# Designing an antibody against ribosomal protein bL21

Our target was the bacterial large ribosomal subunit protein bL21: MAYAIIKTGGRQFRVAEGDTIDVDLVDIDPGKTATFADVLMFADGKDVTHGNPLISGAKVTAEVLEQRKDKKVIAFKYKRRKGYHRTVGHRRKLTRVKIKNISVGAKKAAPKKTDE

We began with this antibody Fv, its heavy and light chains each numbered sequentially: VH: EVQLQESGPSLVKPSQTLSLTCSVTGDTSRIYRWSWIRKFPGNKLEYMGYINVFGKIYYHPSLKSRISITRDTSKNQYYLQLNSVTTEDTATYYCASLNLGVWGAGTTVTVSS VL: DIVLTQSPATLSVTPGDSVSLSCRASQSVSNYLHWYQQKSHESPRLLIKYATTLMSGIPSRFSGSGSGTDFTLSINSVETEDFGMYFCQQDDSNPFTFGGGTKLEIK

Modelled complex:
Amino acid sequence: MAYAIIKTGGRQFRVAEGDTIDVDLVDIDPGKTATFADVLMFADGKDVTHGNPLISGAKVTAEVLEQRKDKKVIAFKYKRRKGYHRTVGHRRKLTRVKIKNISVGAKKAAPKKTDE
Amino acid sequence: EVQLQESGPSLVKPSQTLSLTCSVTGDTSRIYRWSWIRKFPGNKLEYMGYINVFGKIYYHPSLKSRISITRDTSKNQYYLQLNSVTTEDTATYYCASLNLGVWGAGTTVTVSS
Amino acid sequence: DIVLTQSPATLSVTPGDSVSLSCRASQSVSNYLHWYQQKSHESPRLLIKYATTLMSGIPSRFSGSGSGTDFTLSINSVETEDFGMYFCQQDDSNPFTFGGGTKLEIK
Repeated sequence: MAYAIIKTGGRQFRVAEGDTIDVDLVDIDPGKTATFADVLMFADGKDVTHGNPLISGAKVTAEVLEQRKDKKVIAFKYKRRKGYHRTVGHRRKLTRVKIKNISVGAKKAAPKKTDE
Repeated sequence: EVQLQESGPSLVKPSQTLSLTCSVTGDTSRIYRWSWIRKFPGNKLEYMGYINVFGKIYYHPSLKSRISITRDTSKNQYYLQLNSVTTEDTATYYCASLNLGVWGAGTTVTVSS
Repeated sequence: DIVLTQSPATLSVTPGDSVSLSCRASQSVSNYLHWYQQKSHESPRLLIKYATTLMSGIPSRFSGSGSGTDFTLSINSVETEDFGMYFCQQDDSNPFTFGGGTKLEIK
């Protein structure tokens, strides 16, 4: 099965068509398409291609399924008598996406524009 | 939609070179390999070789001495050349994107005097 | 070369029967085994990718199973449009190879 390694939000993800992943927030509404152009590696069976550091022209498109928050990260809270300091729990804003296409290196064919 | 179409001669004489063109239309961004496959009389399929999206080429070992696969990405055309053909090369020749499951219609080539 | 052995060579059935077609690889191909249908005068049609994944537009009566060396294509309640040749194909190792085919024909 073909897959790619993408980098987004400082994290790397192994993705194949049909996968659902949670990436750092992408400001795109649910139902719309997100594009990830930072492709580090592509594999098709035993044919593996690594970028240097990115594969030129490669991209991964995905449908945005929902905007969500990750699990709450528990942080210590304390209260001092004089000053109030606290570290509160926070949740990263995430975007859940379904991988639609992995595109590598190919150009659009001219016949696609037959209505001109 | 991706479409592939083979073109070339239907008759080639023994010892000559068979040359075929695969013309590709539509969005090719998801095609990872352009494969050449042939079907002999009697329904035997042989995978001949490929050129992938990064230009890597593979040839079936039994054909390696006489096969050449090349491309012109600006024309979206992919070429098969098979040298020194014999009657045993009579087959229907296909180009295909196996990862998408898209095949051309095929072109039948007869090698005969 | 990885040899794919398909059995039976010919399978004669009546529409409505359920059938299983076998493909055995001479060494493991993991899940890199794909199933094609080819009718007379047509190009091969991809039915199943990676042993089990049904392609879009293929009727749900088709299913695939197996991994490694033993693979099965199943057709639940054969319809008249299903008669033709069926091939398995591996792309785990070069050279990529096809099975010899199973002819599914009307009894």

Every structure and binding effect here is a computed estimate, untested at the bench.

## Round 1

We opened with heavy F54M in CDR-H2, where the phenylalanine nestled against target F42, T49, I55 and V104. Predicted affinity fell sharply, and the antibody could no longer be placed reliably. Methionine is hydrophobic too, so this patch may need the broad, rigid face of a ring.

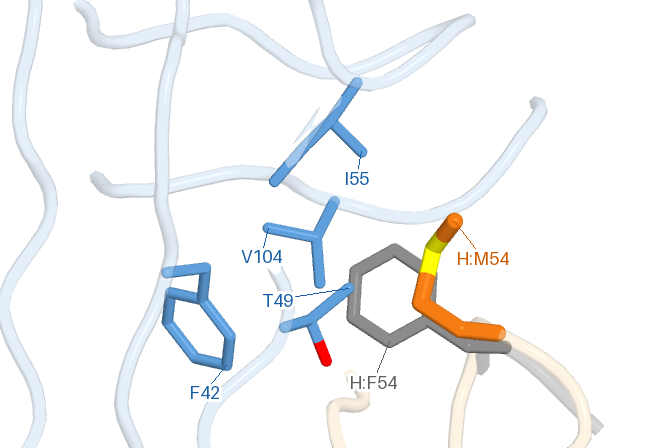
Heavy F54M near target F42, T49, I55 and V104, with the old side chain gray, the new one orange and target residues blue. Dashes in these pictures mark polar contacts in a single prediction; the description keeps to bonds found in a majority of the models.

## Round 2

Next came light N31D, at a CDR-L1 position with no lasting target contact. The ranking hardly moved. Aspartate found no partner either, so its charge presumably went unnoticed.

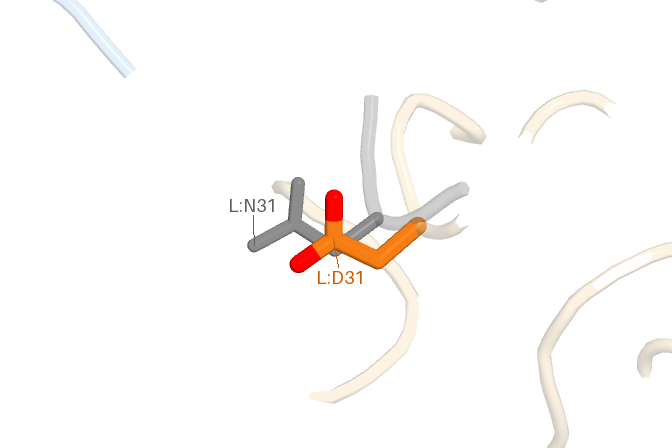
Light N31D, with no target residue near enough to draw.

## Round 3

Light Y50L replaced a CDR-L2 tyrosine that lay against target M1 and hydrogen-bonded to its backbone. The prediction came out about even. Leucine kept the packing without the hydrogen bond, suggesting that bond was worth little.

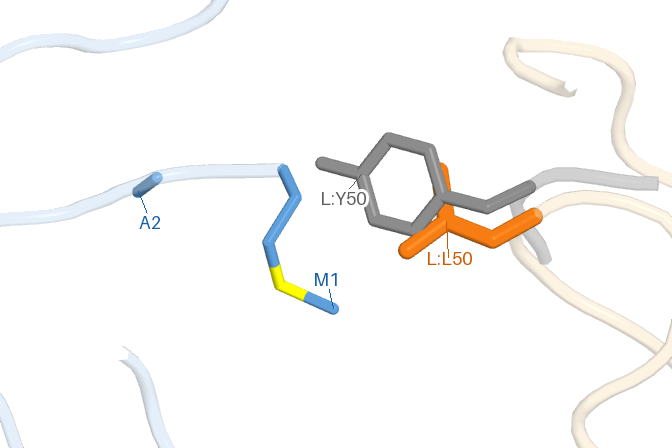
Light Y50L beside target M1 and A2.

## Round 4

In CDR-H1, heavy R30 rested against target N101 and hydrogen-bonded to it. The replacement R30Y left predicted affinity essentially unchanged. Tyrosine spread across target N101, I102 and S103, perhaps making up in packing for the missing bond.

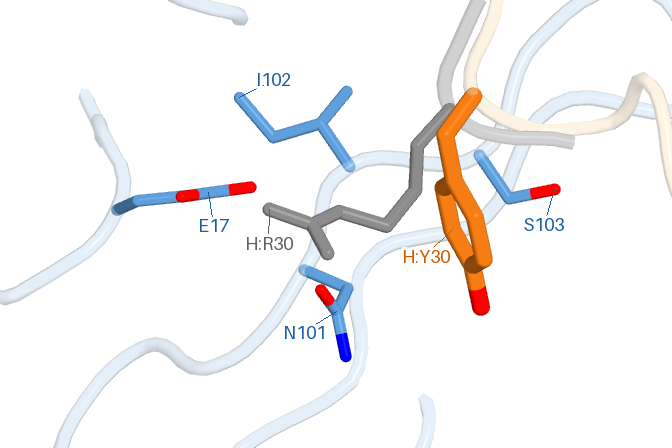
Heavy R30Y with target E17, N101, I102 and S103.

## Round 5

Heavy F54N put a small amide in place of the ring facing target F42, T49, I55 and V104. It ranked far worse, and no dependable binding mode emerged. Asparagine is probably too short and polar to cover that largely hydrophobic patch.

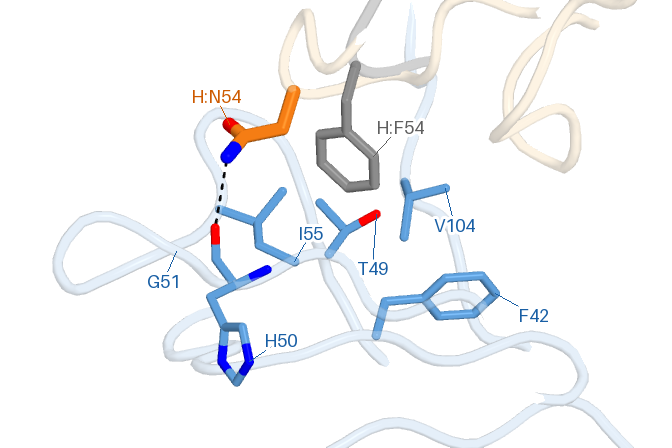
Heavy F54N among target F42, T49, H50, G51, I55 and V104.

## Round 6

Heavy I31V trimmed a methylene from a CDR-H1 residue that made no consistent target contact. This was expected to help, and it became the parent sequence. Valine only grazed target V104 and G105, while heavy R33 lost its hydrogen bond to the backbone of target D44. These contacts don't explain the gain.

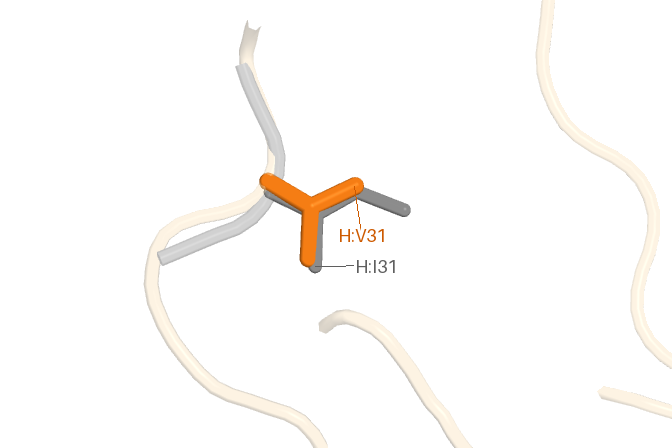
Heavy I31V, shown without target residues because none lies close enough.

## Round 7

We then tried heavy R30L. In the current parent, the arginine formed a salt bridge with target E17 besides its packing and hydrogen bond at N101. Leucine came out ahead in the prediction and was carried forward.

It settled against target N101 and S103, and neighboring heavy S29 gained a backbone hydrogen bond to S103. A compact nonpolar side chain may let the loop sit more snugly along this strand than arginine or tyrosine did.

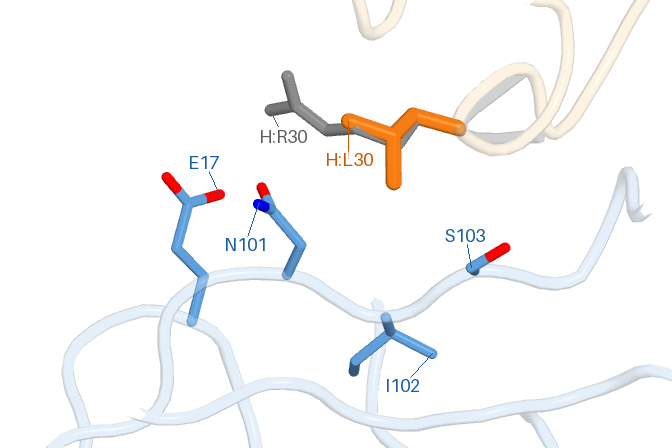
Heavy R30L alongside target E17, N101, I102 and S103.

## Round 8

Heavy Y32, also in CDR-H1, sat against target A2, F42, D44 and V104 and hydrogen-bonded to the backbone of I102. With Y32M, the antibody was expected to be a much weaker binder. Its position on the target became uncertain. Methionine lacks both the ring and the hydroxyl, and either loss could matter.

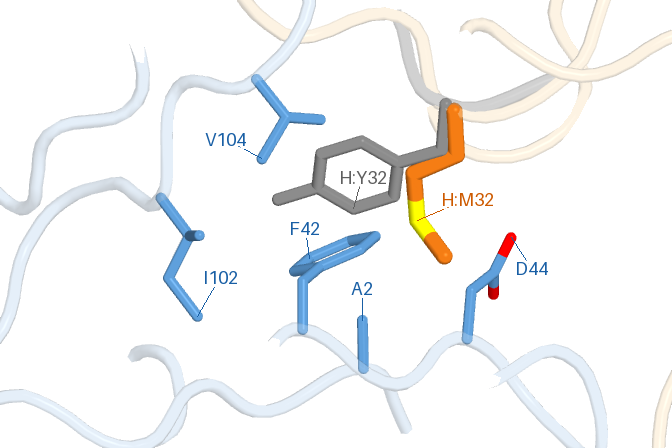
Heavy Y32M, overlaid on the earlier design's pose, with target A2, F42, D44, I102 and V104.

## Round 9

Here heavy R33K came together with light Y50A. The CDR-H1 arginine had a salt bridge to target D44, and the tyrosine leaned on target M1. Predicted affinity rose, and both replacements entered the parent sequence.

Lysine kept the salt bridge, and even alanine still reached M1. The target thus seemed content with either positive side chain and with little bulk at light 50. But no new contact accounted for the gain, and we can't credit either replacement alone.

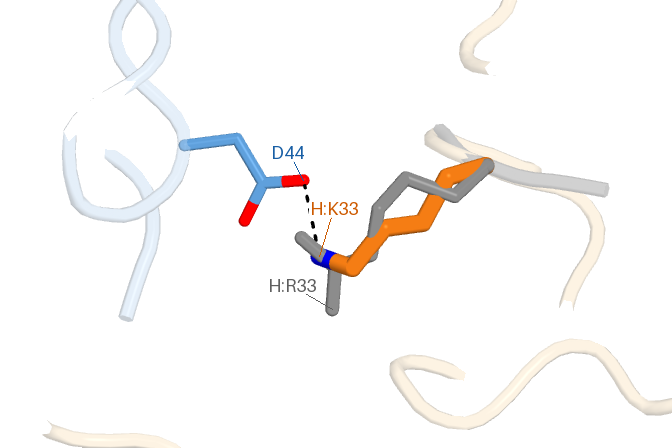
Heavy R33K facing target D44.

## Round 10

Heavy L30S swapped the leucine lying along target N101 and S103 for a small polar residue. It ranked worse than the parent. Serine hydrogen-bonded to N101, but the antibody shifted and heavy V53 lost touch with target G105. Covering this strand apparently mattered more than hydrogen bonding to it.

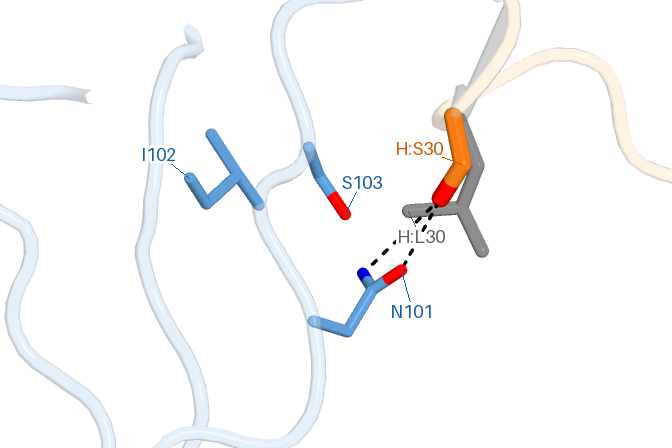
Heavy L30S next to target N101, I102 and S103.

## Round 11

This round paired heavy F54Q with light H34Y. The phenylalanine covered target F42, T49, I55 and V104, while the CDR-L1 histidine just brushed target M1. The pair fell far behind in the prediction.

Glutamine retained only T49, the tyrosine made no stable contact, and heavy V53 came away from target G105. Given the earlier rounds, losing the phenylalanine was the likelier cause, though light H34Y was never tried alone.

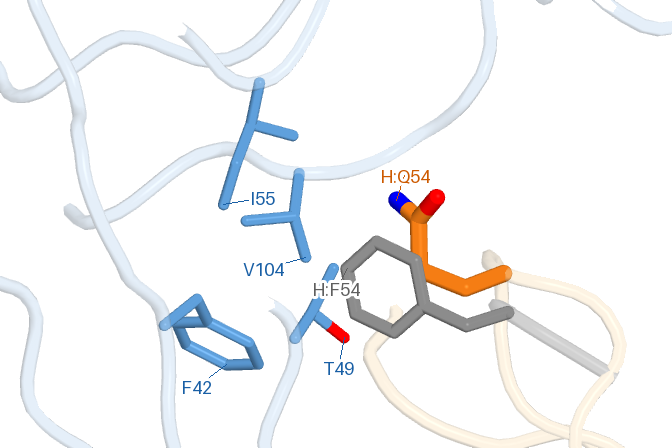
Heavy F54Q with target F42, T49, I55 and V104.

## Round 12

Heavy S29G removed the side chain from a CDR-H1 residue that made backbone hydrogen bonds with target S103, V104 and G105. It ranked level with the parent, which we kept. Glycine held the bonds to S103 and G105, though not V104, suggesting that the main chain did most of the work.

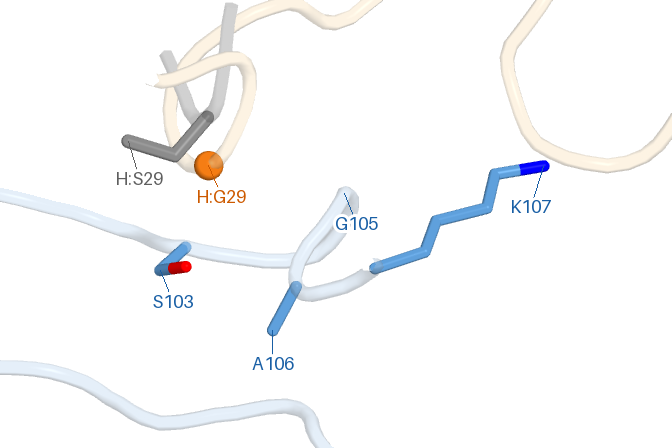
Heavy S29G near target S103, G105, A106 and K107.

## Round 13

Two heavy-chain replacements followed, L30F and N52L. The leucine met target N101 and S103, and the CDR-H2 asparagine lightly touched target D47. Together they were expected to hurt badly.

The phenylalanine added contact with I102, the new leucine pressed against D47, and the antibody moved. Heavy K33 gained bonds to target D44 and D47, and light D92 to target K46. However, heavy S29 lost its bond to S103, and heavy V53 and K56 lost packing against G105 and D47, respectively. Since tyrosine had been tolerated at heavy 30, a nonpolar group crowding the charged D47 was a plausible culprit, but neither replacement was isolated.

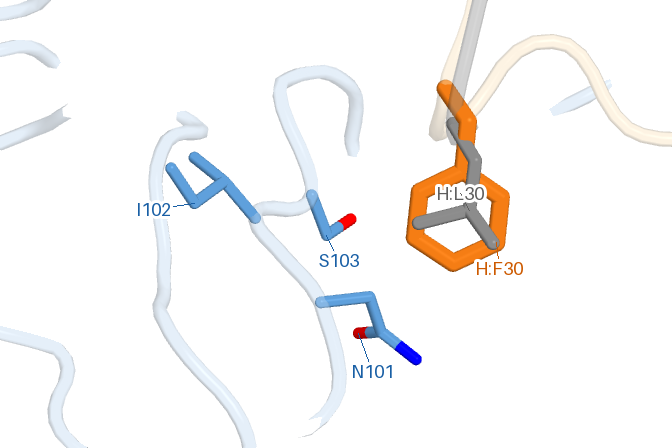
Heavy L30F against target N101, I102 and S103.

## Round 14

Heavy S29T was combined with light Y32Q. The serine had backbone hydrogen bonds with target S103, V104 and G105, and the CDR-L1 tyrosine rested on target M1. Predicted affinity held roughly steady, so the parent stayed. Both new residues preserved those contacts, although heavy V53 slipped off target G105. M1 seemed not to require an aromatic partner.

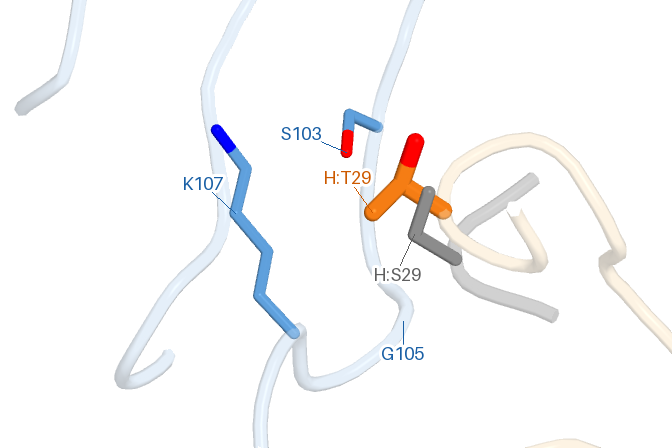
Heavy S29T by target S103, G105 and K107.

## Round 15

Heavy F54L offered target F42, T49, I55 and V104 a branched aliphatic side chain in place of the ring. The result was expected to be a far weaker binder. Leucine reached only T49, and an added salt bridge from heavy K33 to target D47 did not compensate. As with methionine, hydrophobicity apparently wasn't enough without the ring's size and shape.

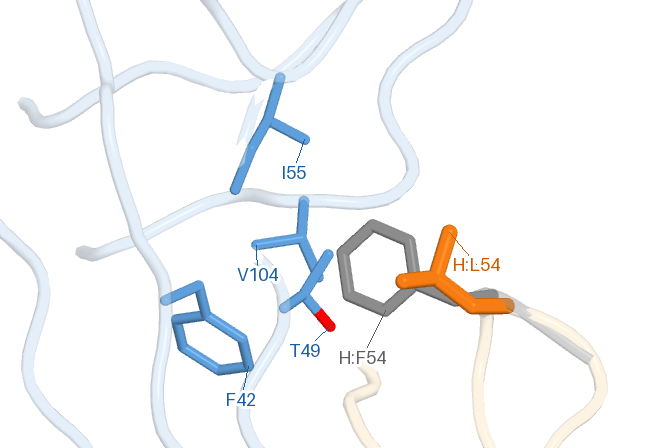
Heavy F54L amid target F42, T49, I55 and V104.

## Round 16

Heavy S29Y and V31W brought large aromatics into CDR-H1. The serine had its backbone bonds with target S103, V104 and G105, and the valine skimmed G105. This variant ranked far worse and yielded no trustworthy docking arrangement. The bulk may have kept the loop from approaching the target backbone, though we can't tell which replacement was responsible.

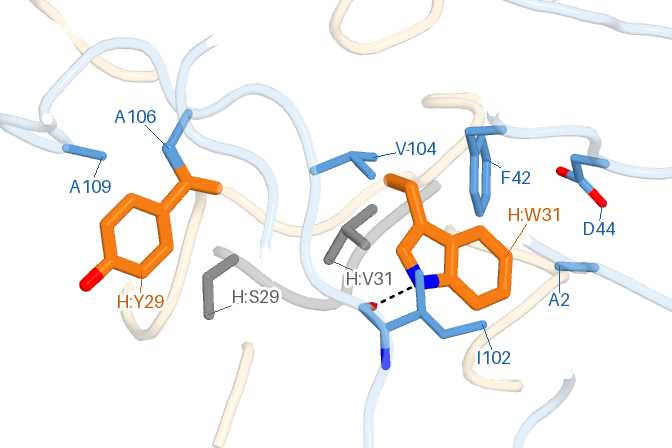
Heavy S29Y and V31W with target A2, F42, D44, I102, V104, A106 and A109.

## What this target wants

The best design was the parent from round 9, carrying heavy R30L, I31V and R33K with light Y50A. It ranked far better than the starting antibody, and its modeled interface was moderately confident.

Its sequence was: VH: EVQLQESGPSLVKPSQTLSLTCSVTGDTSLVYKWSWIRKFPGNKLEYMGYINVFGKIYYHPSLKSRISITRDTSKNQYYLQLNSVTTEDTATYYCASLNLGVWGAGTTVTVSS VL: DIVLTQSPATLSVTPGDSVSLSCRASQSVSNYLHWYQQKSHESPRLLIKAATTLMSGIPSRFSGSGSGTDFTLSINSVETEDFGMYFCQQDDSNPFTFGGGTKLEIK

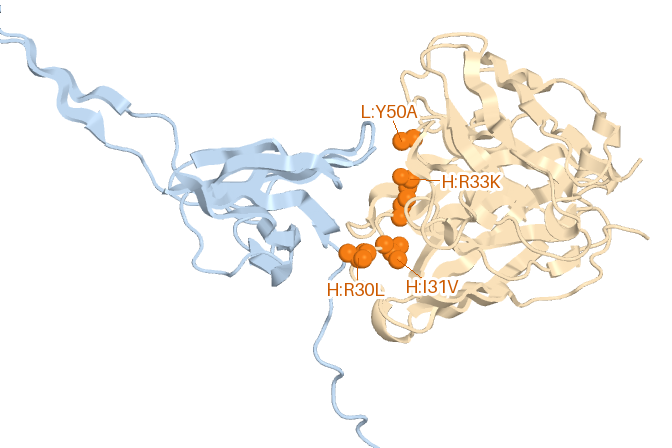
The whole final complex, with the target pale blue, the antibody pale orange and side chains changed from the start as orange spheres.

Above all, the predictions favored keeping heavy F54 and Y32, the aromatics that shared target F42 and V104. Heavy F54 also covered T49 and I55, while heavy Y32 bonded to the backbone of I102.

Along target N101 to G105, they favored a small residue at heavy 29 for backbone hydrogen bonding, leucine at heavy 30 and valine at heavy 31. The target's acidic residues had complementary partners: heavy K33 for D44, and heavy K56 and Y50 for D47, although those last two were never varied. The light-chain positions facing target M1, 32 and 50, tolerated smaller, nonaromatic side chains.

The predictions argued against giving up either heavy-chain ring, even for another hydrophobic residue, and against shrinking heavy 30 to serine. Less certainly, because those replacements came in pairs, they discouraged bulky aromatics at heavy 29 and 31 and leucine at heavy 52 beside target D47.